# Antibody mutations against a DUF5666 domain-containing protein

An arginine projects from a strand of this Acetobacteraceae target, a DUF5666 domain-containing protein, and meets both a tyrosine and a glutamate of the starting antibody Fv. No assay stands behind what follows: every structure and outcome is computed.

Target: MNRRDNLALLPILAGLAATPAMAQRRGPHGGLLAGSAGHEVELVAETTNVRIYLIDHGRVAAPRAGDTARLAIQEGQANRTVNLAASGDAFVAALDTPIVAGARVVVSGRMPDGHTVQGRFVMP

Starting Fv: VH: EVQLQESGPGLVQPSQSLSITCTVSGFSDTDYVIHWVRQSPGKGLEWLGVIYVIDFSLYNAAFISRLSISKDNSKSQVFFKMNSLQTNDTAIYFCVRESGSDFPMEYWGQGTLVTVSA VL: DVLMTQTPLSLPVSLGDQASISCRSSQTLSLNPDNNFLEWYLQKPGQSPKLLIYKASNRASGVPDRFSGSGSGTDFTLKISRVEAADLGVYYCFQGMHSPYTFGGGTKLEIK

Backbone model:
């Protein structure tokens, strides 16, 4: 949901139109995508499990074996963390309780080359 | 080389707020994750919360109603604020940087003593 | 909150002895067999804690190999094969798996 520039009307504006609300980006697995400058993370959250993919310049980068990722979750006044283990091309974990809509989350992980990557999301 | 230094008020009266600044020095420190830990004779070491590379914090549930952690990356500073102090909040307060490897709390500041006394 | 119980509270030794410190948690710290979110710290008098061991068994940079960590689940051990004067101080275990993160009460390693 994005776009182009609309004309703004100056009795109420300085040549600018109101911009529409921006949707969070989506990754190649349909999850939420965040990050910068070729180091991105994709969060795929399901009812009973969660996966995190590392994205290196548009391509999925398999985590190193033995690496972990962390998901920090704010659900209103409640905080929790979920640790995820490297498995194949993702970090994976089971969820004891689903992540609620509106929760604010931060994903932390490490690329195979050692660079850290973080992403911030609001769960839909 | 990464160094952390806490700067706090030393003495605080009960019911007042505590503010501590953690200065993180070293090249490219904008990628740091900072934990806050305190140490007191009665309770030992207590983890208080963490602020991530982006301005997003998690708090120990016991402190969440009165604790705020924020950062200013342009100054390489992290700010710790705790309201409604009581005498049992007397402790040495540390800021601690995570390692970039396996997320341990590796680099500790020297700590700042905060005494809460009437 | 995860309770971290260290034993013993005080461990008197002679230099050159082996020392063993136990840490038990009220909940598992294992994500899987290879990832245990347990750290060990040494705090020398007047100093900040210094990381020794992370993920239960990995030595931090610069830590001598006479320090070794082991364990999984809820039961963890730190061993020092030959105690030196530089090893004296208070040892803490720490869990980083369950928020709020918690420390053990400490074990003081001291000369007999």
């Amino acid at each position: 949901m994005n776009r182009r520039d609309n004309l703004a009307l100056l009795p109420i504006l300085a040549g600018l139109a109101a911009t529409p609300a921006m949707a969070q980006r989506r990754g190649p697995h349909g999850g939420l995508l965040a990050g910068s400058a070729g180091h991105e993370v994709e969060l795929v959250a399901e009812t009973t499990n969660v996966r995190i993919y590392l994205i290196d310049h548009g391509r999925v980068a398999a985590p190193r074996a033995g690496d972990t990722a962390r998901l920090a979750i704010q659900e209103g006044q409640a905080n929790r963390t979920v640790n995820l283990a490297a498995s194949g091309d993702a970090f994976v974990a089971a969820l004891d309780t689903p992540i609620v809509a509106g929760a604010r989350v931060v994903v932390s992980g490490r690329m195979p080359d050692g660079h850290t990557v973080q992403g911030r999301f609001v769960m839909p | 080389e990464v160094q952390l230094q806490e700067s706090g008020p030393g003495l605080v009266q009960p019911s007042q707020s505590l503010s501590i600044t953690c200065t993180v020095s070293g090249f490219s420190d904008t990628d740091y994750v900072i934990h806050w830990v305190r140490q007191s004779p009665g309770k030992g070491l207590e983890w208080l919360g963490v602020i991530y590379v982006i301005d997003f914090s998690l708090y120990n549930a016991a402190f969440i109603s009165r604790l705020s952690i924020s950062k200013d990356n342009s100054k390489s500073q992290v700010f710790f604020k705790m309201n409604s102090l009581q005498t049992n909040d007397t402790a040495i307060y540390f800021c601690v940087r995570e390692s970039g490897s396996d997320f341990p709390m590796e680099y500790w500041g020297q700590g700042t003593l905060v005494t809460v006394s009437a | 909150d995860v309770l971290m119980t260290q034993t013993p509270l005080s461990l008197p030794v002679s230099l050159g002895d082996q020392a063993s410190i136990s840490c038990r948690s009220s909940q598992t710290l294992s994500l899987n067999p290879d990832n245990n979110f347990l750290e060990w710290y040494l705090q020398k008098p007047g100093q900040s804690p210094k990381l020794l061991i992370y993920k239960a068994s990995n030595r931090a940079s610069g830590v001598p190999d006479r320090f070794s960590g082991s364990g999984s689940g809820t039961d963890f051990t730190l061993k020092i094969s030959r105690v030196e004067a530089a090893d004296l101080g208070v040892y803490y275990c720490f869990q980083g798996m369950h928020s709020p993160y918690t420390f053990g009460g400490g074990t003081k390693l001291e000369i007999k």

Numbering is sequential along each chain. Antibody residues are marked VH or VL, and unmarked residues are the target's. Each variant is compared with the parent sequence, the best design so far.

## VH G100W / VL K55H

VH G100, in CDR-H3, grazes R110 and T116. VL K55, in CDR-L2, lies against T68 and hydrogen-bonds to the G66 backbone. Does this pair improve binding, or is it a liability?

Prediction: Neither; it is neutral, and the parent stays. The tryptophan rests on T116, while the histidine only brushes T68. VL N35 takes over the bond to G66, which may offset the loss.

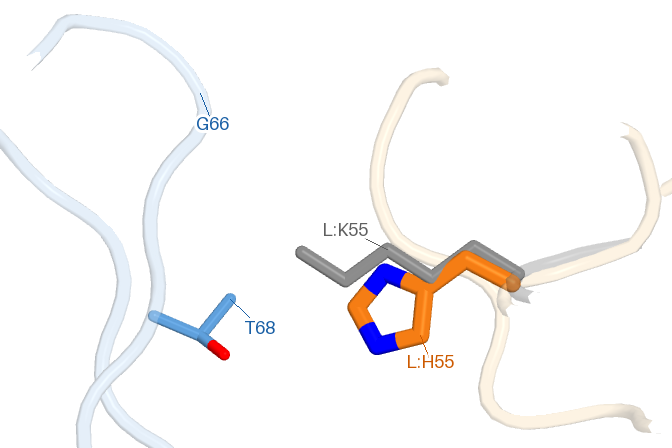
VL K55H near target G66 and T68, with the old side chain gray, the new one orange and target residues blue. Each close-up shows one of several predicted models, with close polar atoms joined by dashes; some don't hold up in repeat predictions, and the text doesn't count them.

## VH F56Q/L58K / VL L31P/S99I

In CDR-H2, VH F56 covers A72, Q74, R104 and V106, and VH L58 touches A72 and N79. VL L31 lies along N83, L84 and A85; VL S99 has no stable contact. Does the variant gain or lose affinity?

Prediction: It loses a great deal and is discarded. The model cannot place it reliably, so its contacts are unknown. Removing three hydrophobic contact residues at once is a plausible cause.

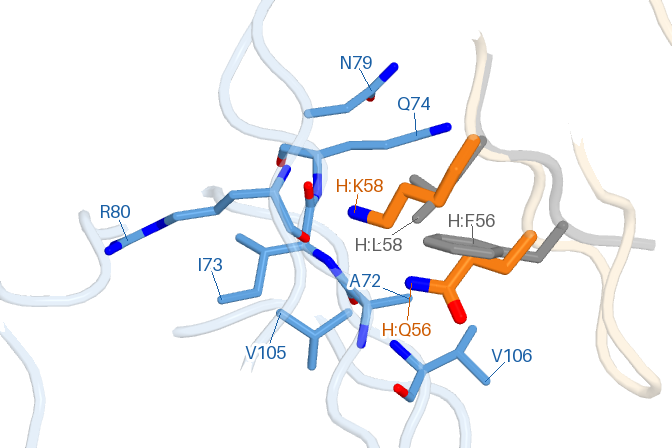
VH F56Q/L58K laid onto the parent's pose, near target A72, Q74, N79 and V106.

## VH Y52E/F103M

VH Y52 hydrogen-bonds to R70 and leans on A72 and V106. VH F103 sits against A69, R70 and S108. How do these mutations alter the interaction?

Prediction: They leave it about the same, so the parent stays. The glutamate forms a salt bridge with R70, perhaps compensating for lost aromatic packing. The methionine only skims T68, R70 and S108.

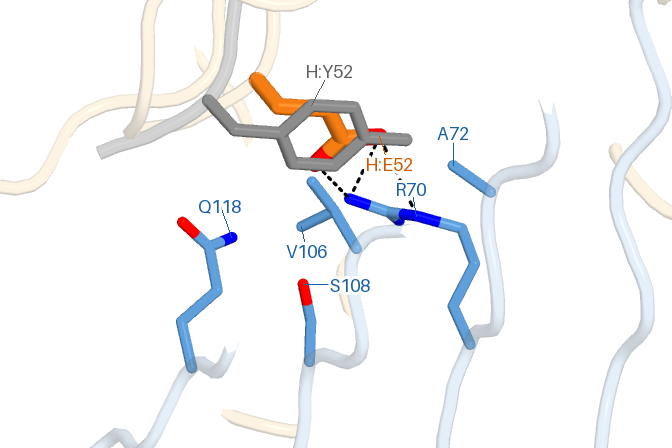
VH Y52E among target R70, A72 and V106.

## VH V53Y/F56L

VH V53 rests against Q118, and VH F56 covers the patch around V106. Does this pair weaken or strengthen binding?

Prediction: It strengthens binding and becomes the parent. The leucine keeps the phenylalanine's partners and adds V105, while the tyrosine merely grazes Q118. New backbone hydrogen bonds link VH D31 to Q118 and VH I54 to R120, though VL K55 releases G66. A smaller hydrophobe may let CDR-H2 settle better, but neither mutation is tested alone.

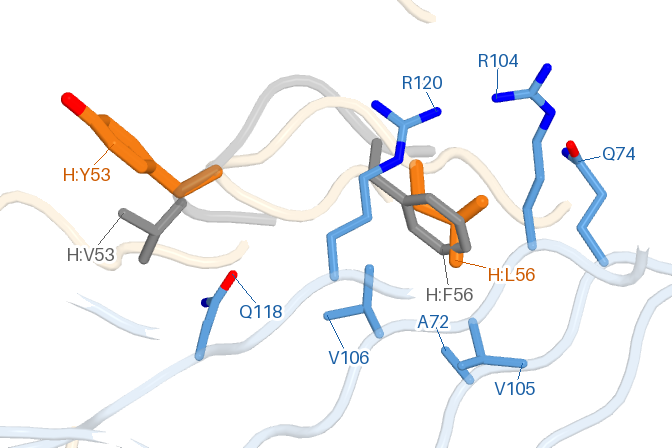
VH V53Y/F56L beside target R104, V105, V106 and Q118.

## VH L58Q / VL F37T

VH L58 contacts A72 and N79; VL F37, in CDR-L1, contacts T68 and N83. Is affinity left intact?

Prediction: No, it drops sharply, and the parent stays. The glutamine hydrogen-bonds to T81 but leaves A72, the threonine hardly reaches N83, and VH Y52 loses R70 and V106. The new polar bond probably cannot replace the nonpolar packing.

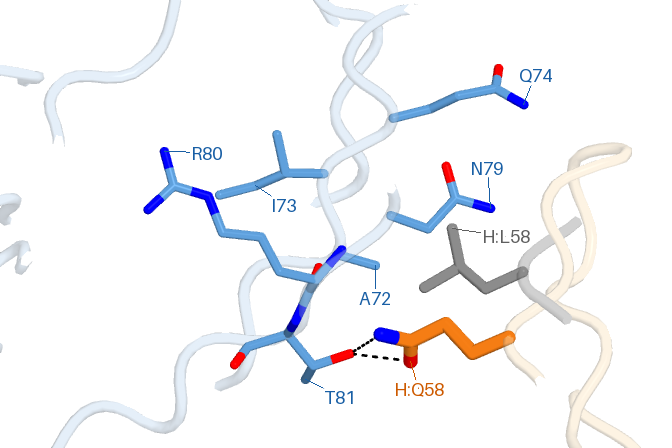
VH L58Q near target A72, N79, R80 and T81.

## VH Y52V/D55N/D102G/F103T

VH Y52 and VH F103 both press on R70. VH D55 grazes R120, and VH D102 forms a salt bridge with R110, though it lies near the like-charged D67. Do these mutations raise, lower or preserve binding?

Prediction: They lower it greatly and are dropped. The valine holds only A72, and the other three make glancing contacts. Unlike VH Y52E/F103M, this set offers R70 nothing in exchange for the rings, and it also removes the R110 bridge; the losses likely add up.

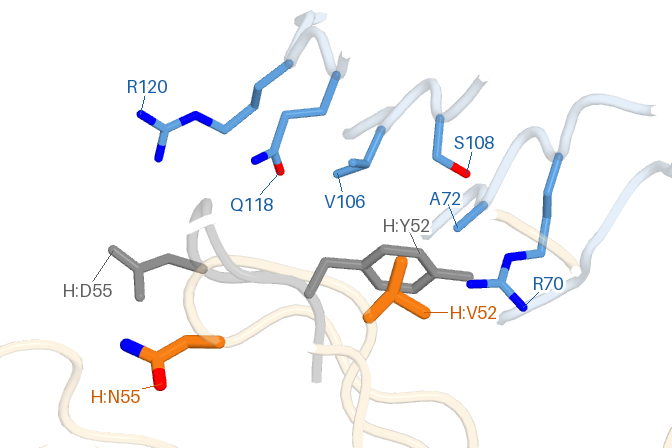
VH Y52V/D55N near target R70, A72, V106 and R120.

## VH Y59F / VL S99R

VH Y59 and VL S99, the latter in CDR-L3, each brush N79. Is this pair an improvement or a liability?

Prediction: It is a severe liability, so the parent stays. The phenylalanine still brushes N79 and the arginine hydrogen-bonds to N79 and T81, but the backbone bonds to Q118 and R120 vanish. The long arginine may shift the antibody; local contacts alone do not explain the drop.

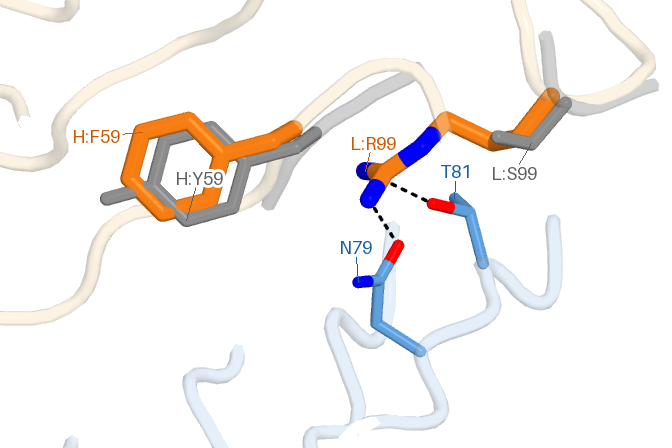
VH Y59F and VL S99R beside target N79 and T81.

## VH L56S / VL Y101N

VH L56 spans A72, Q74 and R104 through V106. VL Y101 lightly touches T81. Is affinity gained or lost?

Prediction: It is lost, and the parent stays. The serine only skims V106 and R120, the asparagine finds no stable partner, and hydrogen bonds to R70, Q74 and Q118 disappear. Serine is probably too small and polar for this patch.

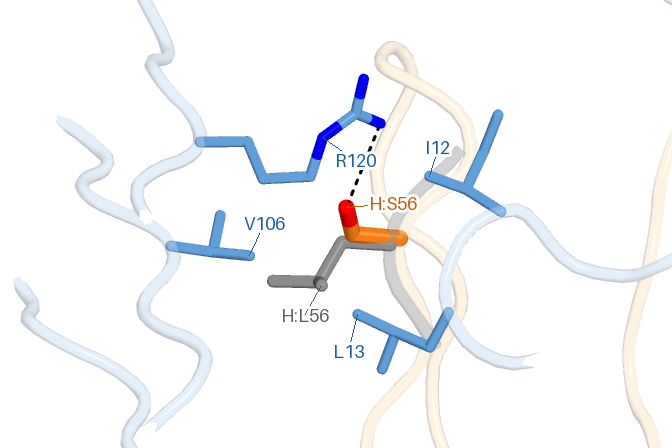
VH L56S, with the parent laid onto the new pose, near target I12, L13, V106 and R120.

## VH L58D / VL Y101W

VH L58 lies against A72 and N79, and VL Y101 grazes T81. What happens to the interaction?

Prediction: It is greatly diminished, and the variant is set aside. Like glutamine before it, aspartate bonds to T81 and abandons A72, again suggesting a need for nonpolar contact. The tryptophan, which just reaches R70, may share the blame.

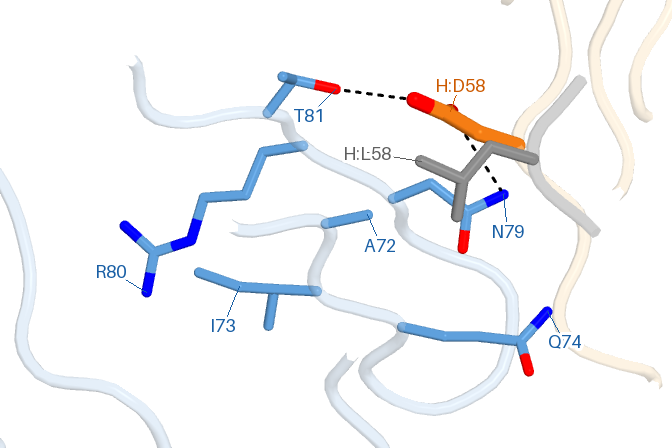
VH L58D near target A72, N79 and T81.

## VH D31E/I54L/S57T / VL F37M

VH D31 and VH S57 make backbone hydrogen bonds to Q118 and Q74, respectively. VH I54 contacts V106 and Q118 through R120, and VL F37 contacts T68 and N83. Does binding weaken or strengthen?

Prediction: It weakens greatly, so the parent stays. All three VH positions lose their backbone bonds, the leucine retains only R120, and the methionine only N83. VH Y52 also lets go of R70. Several mild substitutions together may unseat the loops.

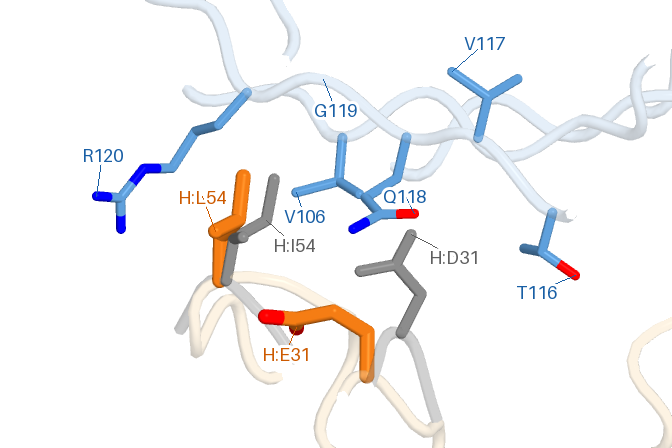
VH D31E/I54L along target V106 and Q118 through R120.

## VH I54E / VL S99T

VH I54 has broad contacts, including its backbone bond to R120, whereas VL S99 just reaches N79. Does affinity remain intact?

Prediction: It actually increases, making this the parent. The glutamate has no stable contact, and the threonine brushes N79, R80 and T81. VH Y53 now lies against V106, Q118 and R120, perhaps standing in for the isoleucine. Yet VH Y52 loses its R70 bond and VH L56 leaves A72 and Q74, so the contacts do not clearly explain the gain.

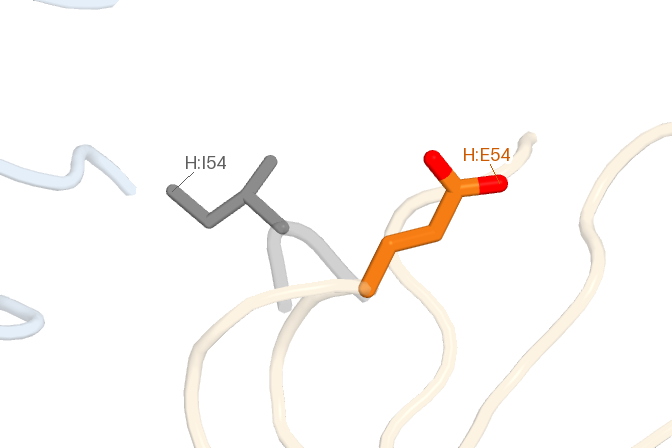
VH I54E, with the previous parent laid onto the new pose and no target residue close enough to draw.

## VH D55I/S57G/L58T/F103W

In this parent, VH D55 forms salt bridges with R104 and R120, and the VH S57 backbone bonds to Q74. VH L58 touches Q74 and N79; VH F103 touches R70, S108 and G109. Is binding raised, lowered or preserved?

Prediction: It is lowered greatly, and the parent stays. The tryptophan adds T68 and A69, but both salt bridges and the Q74 bond go, and the threonine keeps only N79. The CDR-H2 losses probably outweigh the larger ring's reach.

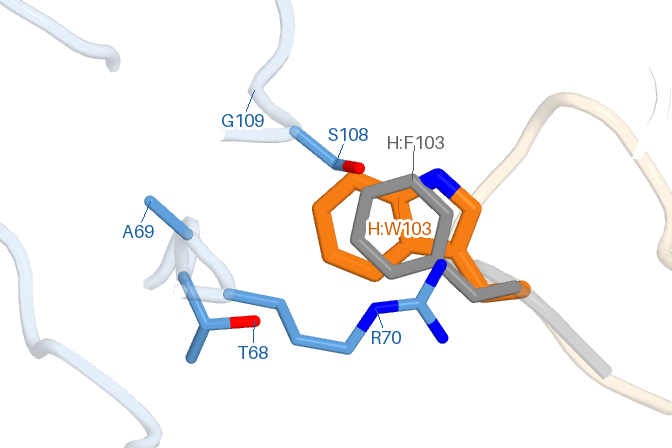
VH F103W against target T68, A69, R70, S108 and G109.

## VH G100N/D102S

The VH G100 backbone bonds to T116, and VH D102 pairs with R110. Do these mutations help or hinder binding?

Prediction: Neither, so the parent stays. The asparagine rests against T116 and the serine only grazes R110, suggesting that this salt bridge is dispensable here.

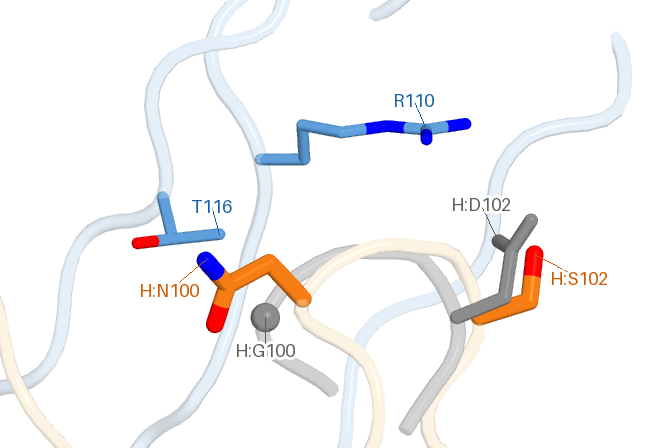
VH G100N/D102S beside target R110 and T116.

## VH V33A/P104A / VL F37M/M97E

VH V33 brushes Q118, and VH P104 has no stable contact. VL F37 lies against T68 and N83, while VL M97, in CDR-L3, grazes N83. Does the variant gain or lose affinity?

Prediction: It gains affinity and is kept. The glutamate hydrogen-bonds to N83, a plausible contributor, and the methionine also touches N83. Neither alanine holds the target, but VH F103 now reaches T68. VL F37M appeared in a losing variant too, so its own effect is unresolved.

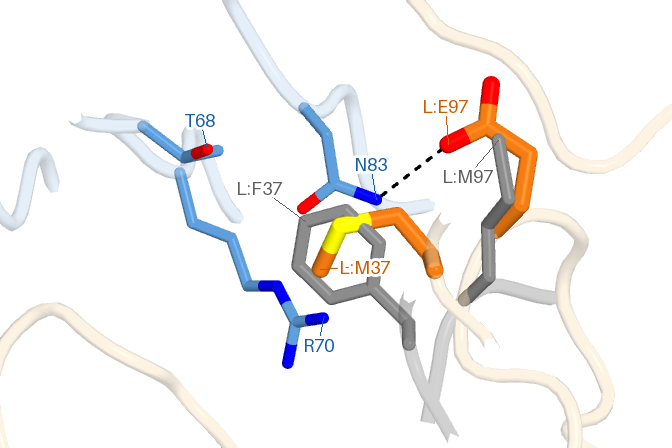
VL F37M/M97E near target T68, R70 and N83.

## What this target wants

The best design carries VH V33A/V53Y/I54E/F56L/P104A and VL F37M/M97E/S99T. It is predicted to bind far better than the start, with a confidently modelled interface.

Final Fv: VH: EVQLQESGPGLVQPSQSLSITCTVSGFSDTDYAIHWVRQSPGKGLEWLGVIYYEDLSLYNAAFISRLSISKDNSKSQVFFKMNSLQTNDTAIYFCVRESGSDFAMEYWGQGTLVTVSA VL: DVLMTQTPLSLPVSLGDQASISCRSSQTLSLNPDNNMLEWYLQKPGQSPKLLIYKASNRASGVPDRFSGSGSGTDFTLKISRVEAADLGVYYCFQGEHTPYTFGGGTKLEIK

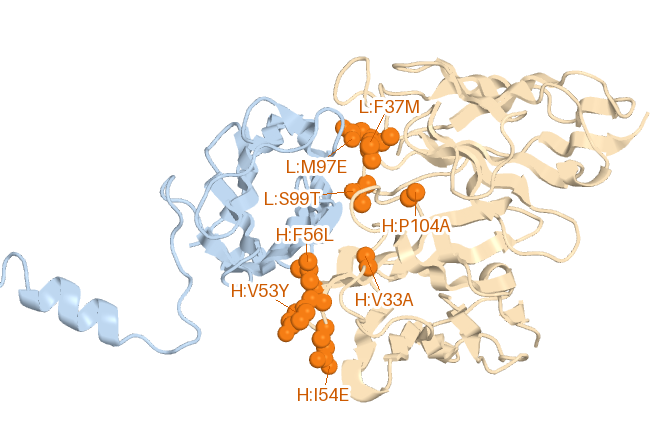
The final complex, with the target pale blue, the antibody pale orange and mutated side chains as orange spheres.

The predictions favor surrounding R70. VH E98, never mutated, supplies a salt bridge, VH F103 and VL Y101 supply rings, and VL Y101 and the VL G96 backbone add hydrogen bonds.

They also favor hydrophobic side chains over A72 and V106, especially leucines at VH 56 and 58. VH Y52 lies there too, though glutamate is tolerated in its place. Small or moderate polar partners suit T81 and N83, as with VL T99 and VL E97, while VL N35 and VL K55 hydrogen-bond to G66 and T68.

The predictions disfavor polar replacements at VH 56 or 58, small residues at both VH 52 and 103, and arginine at VL 99. Every variant combines mutations, so these preferences remain inferences.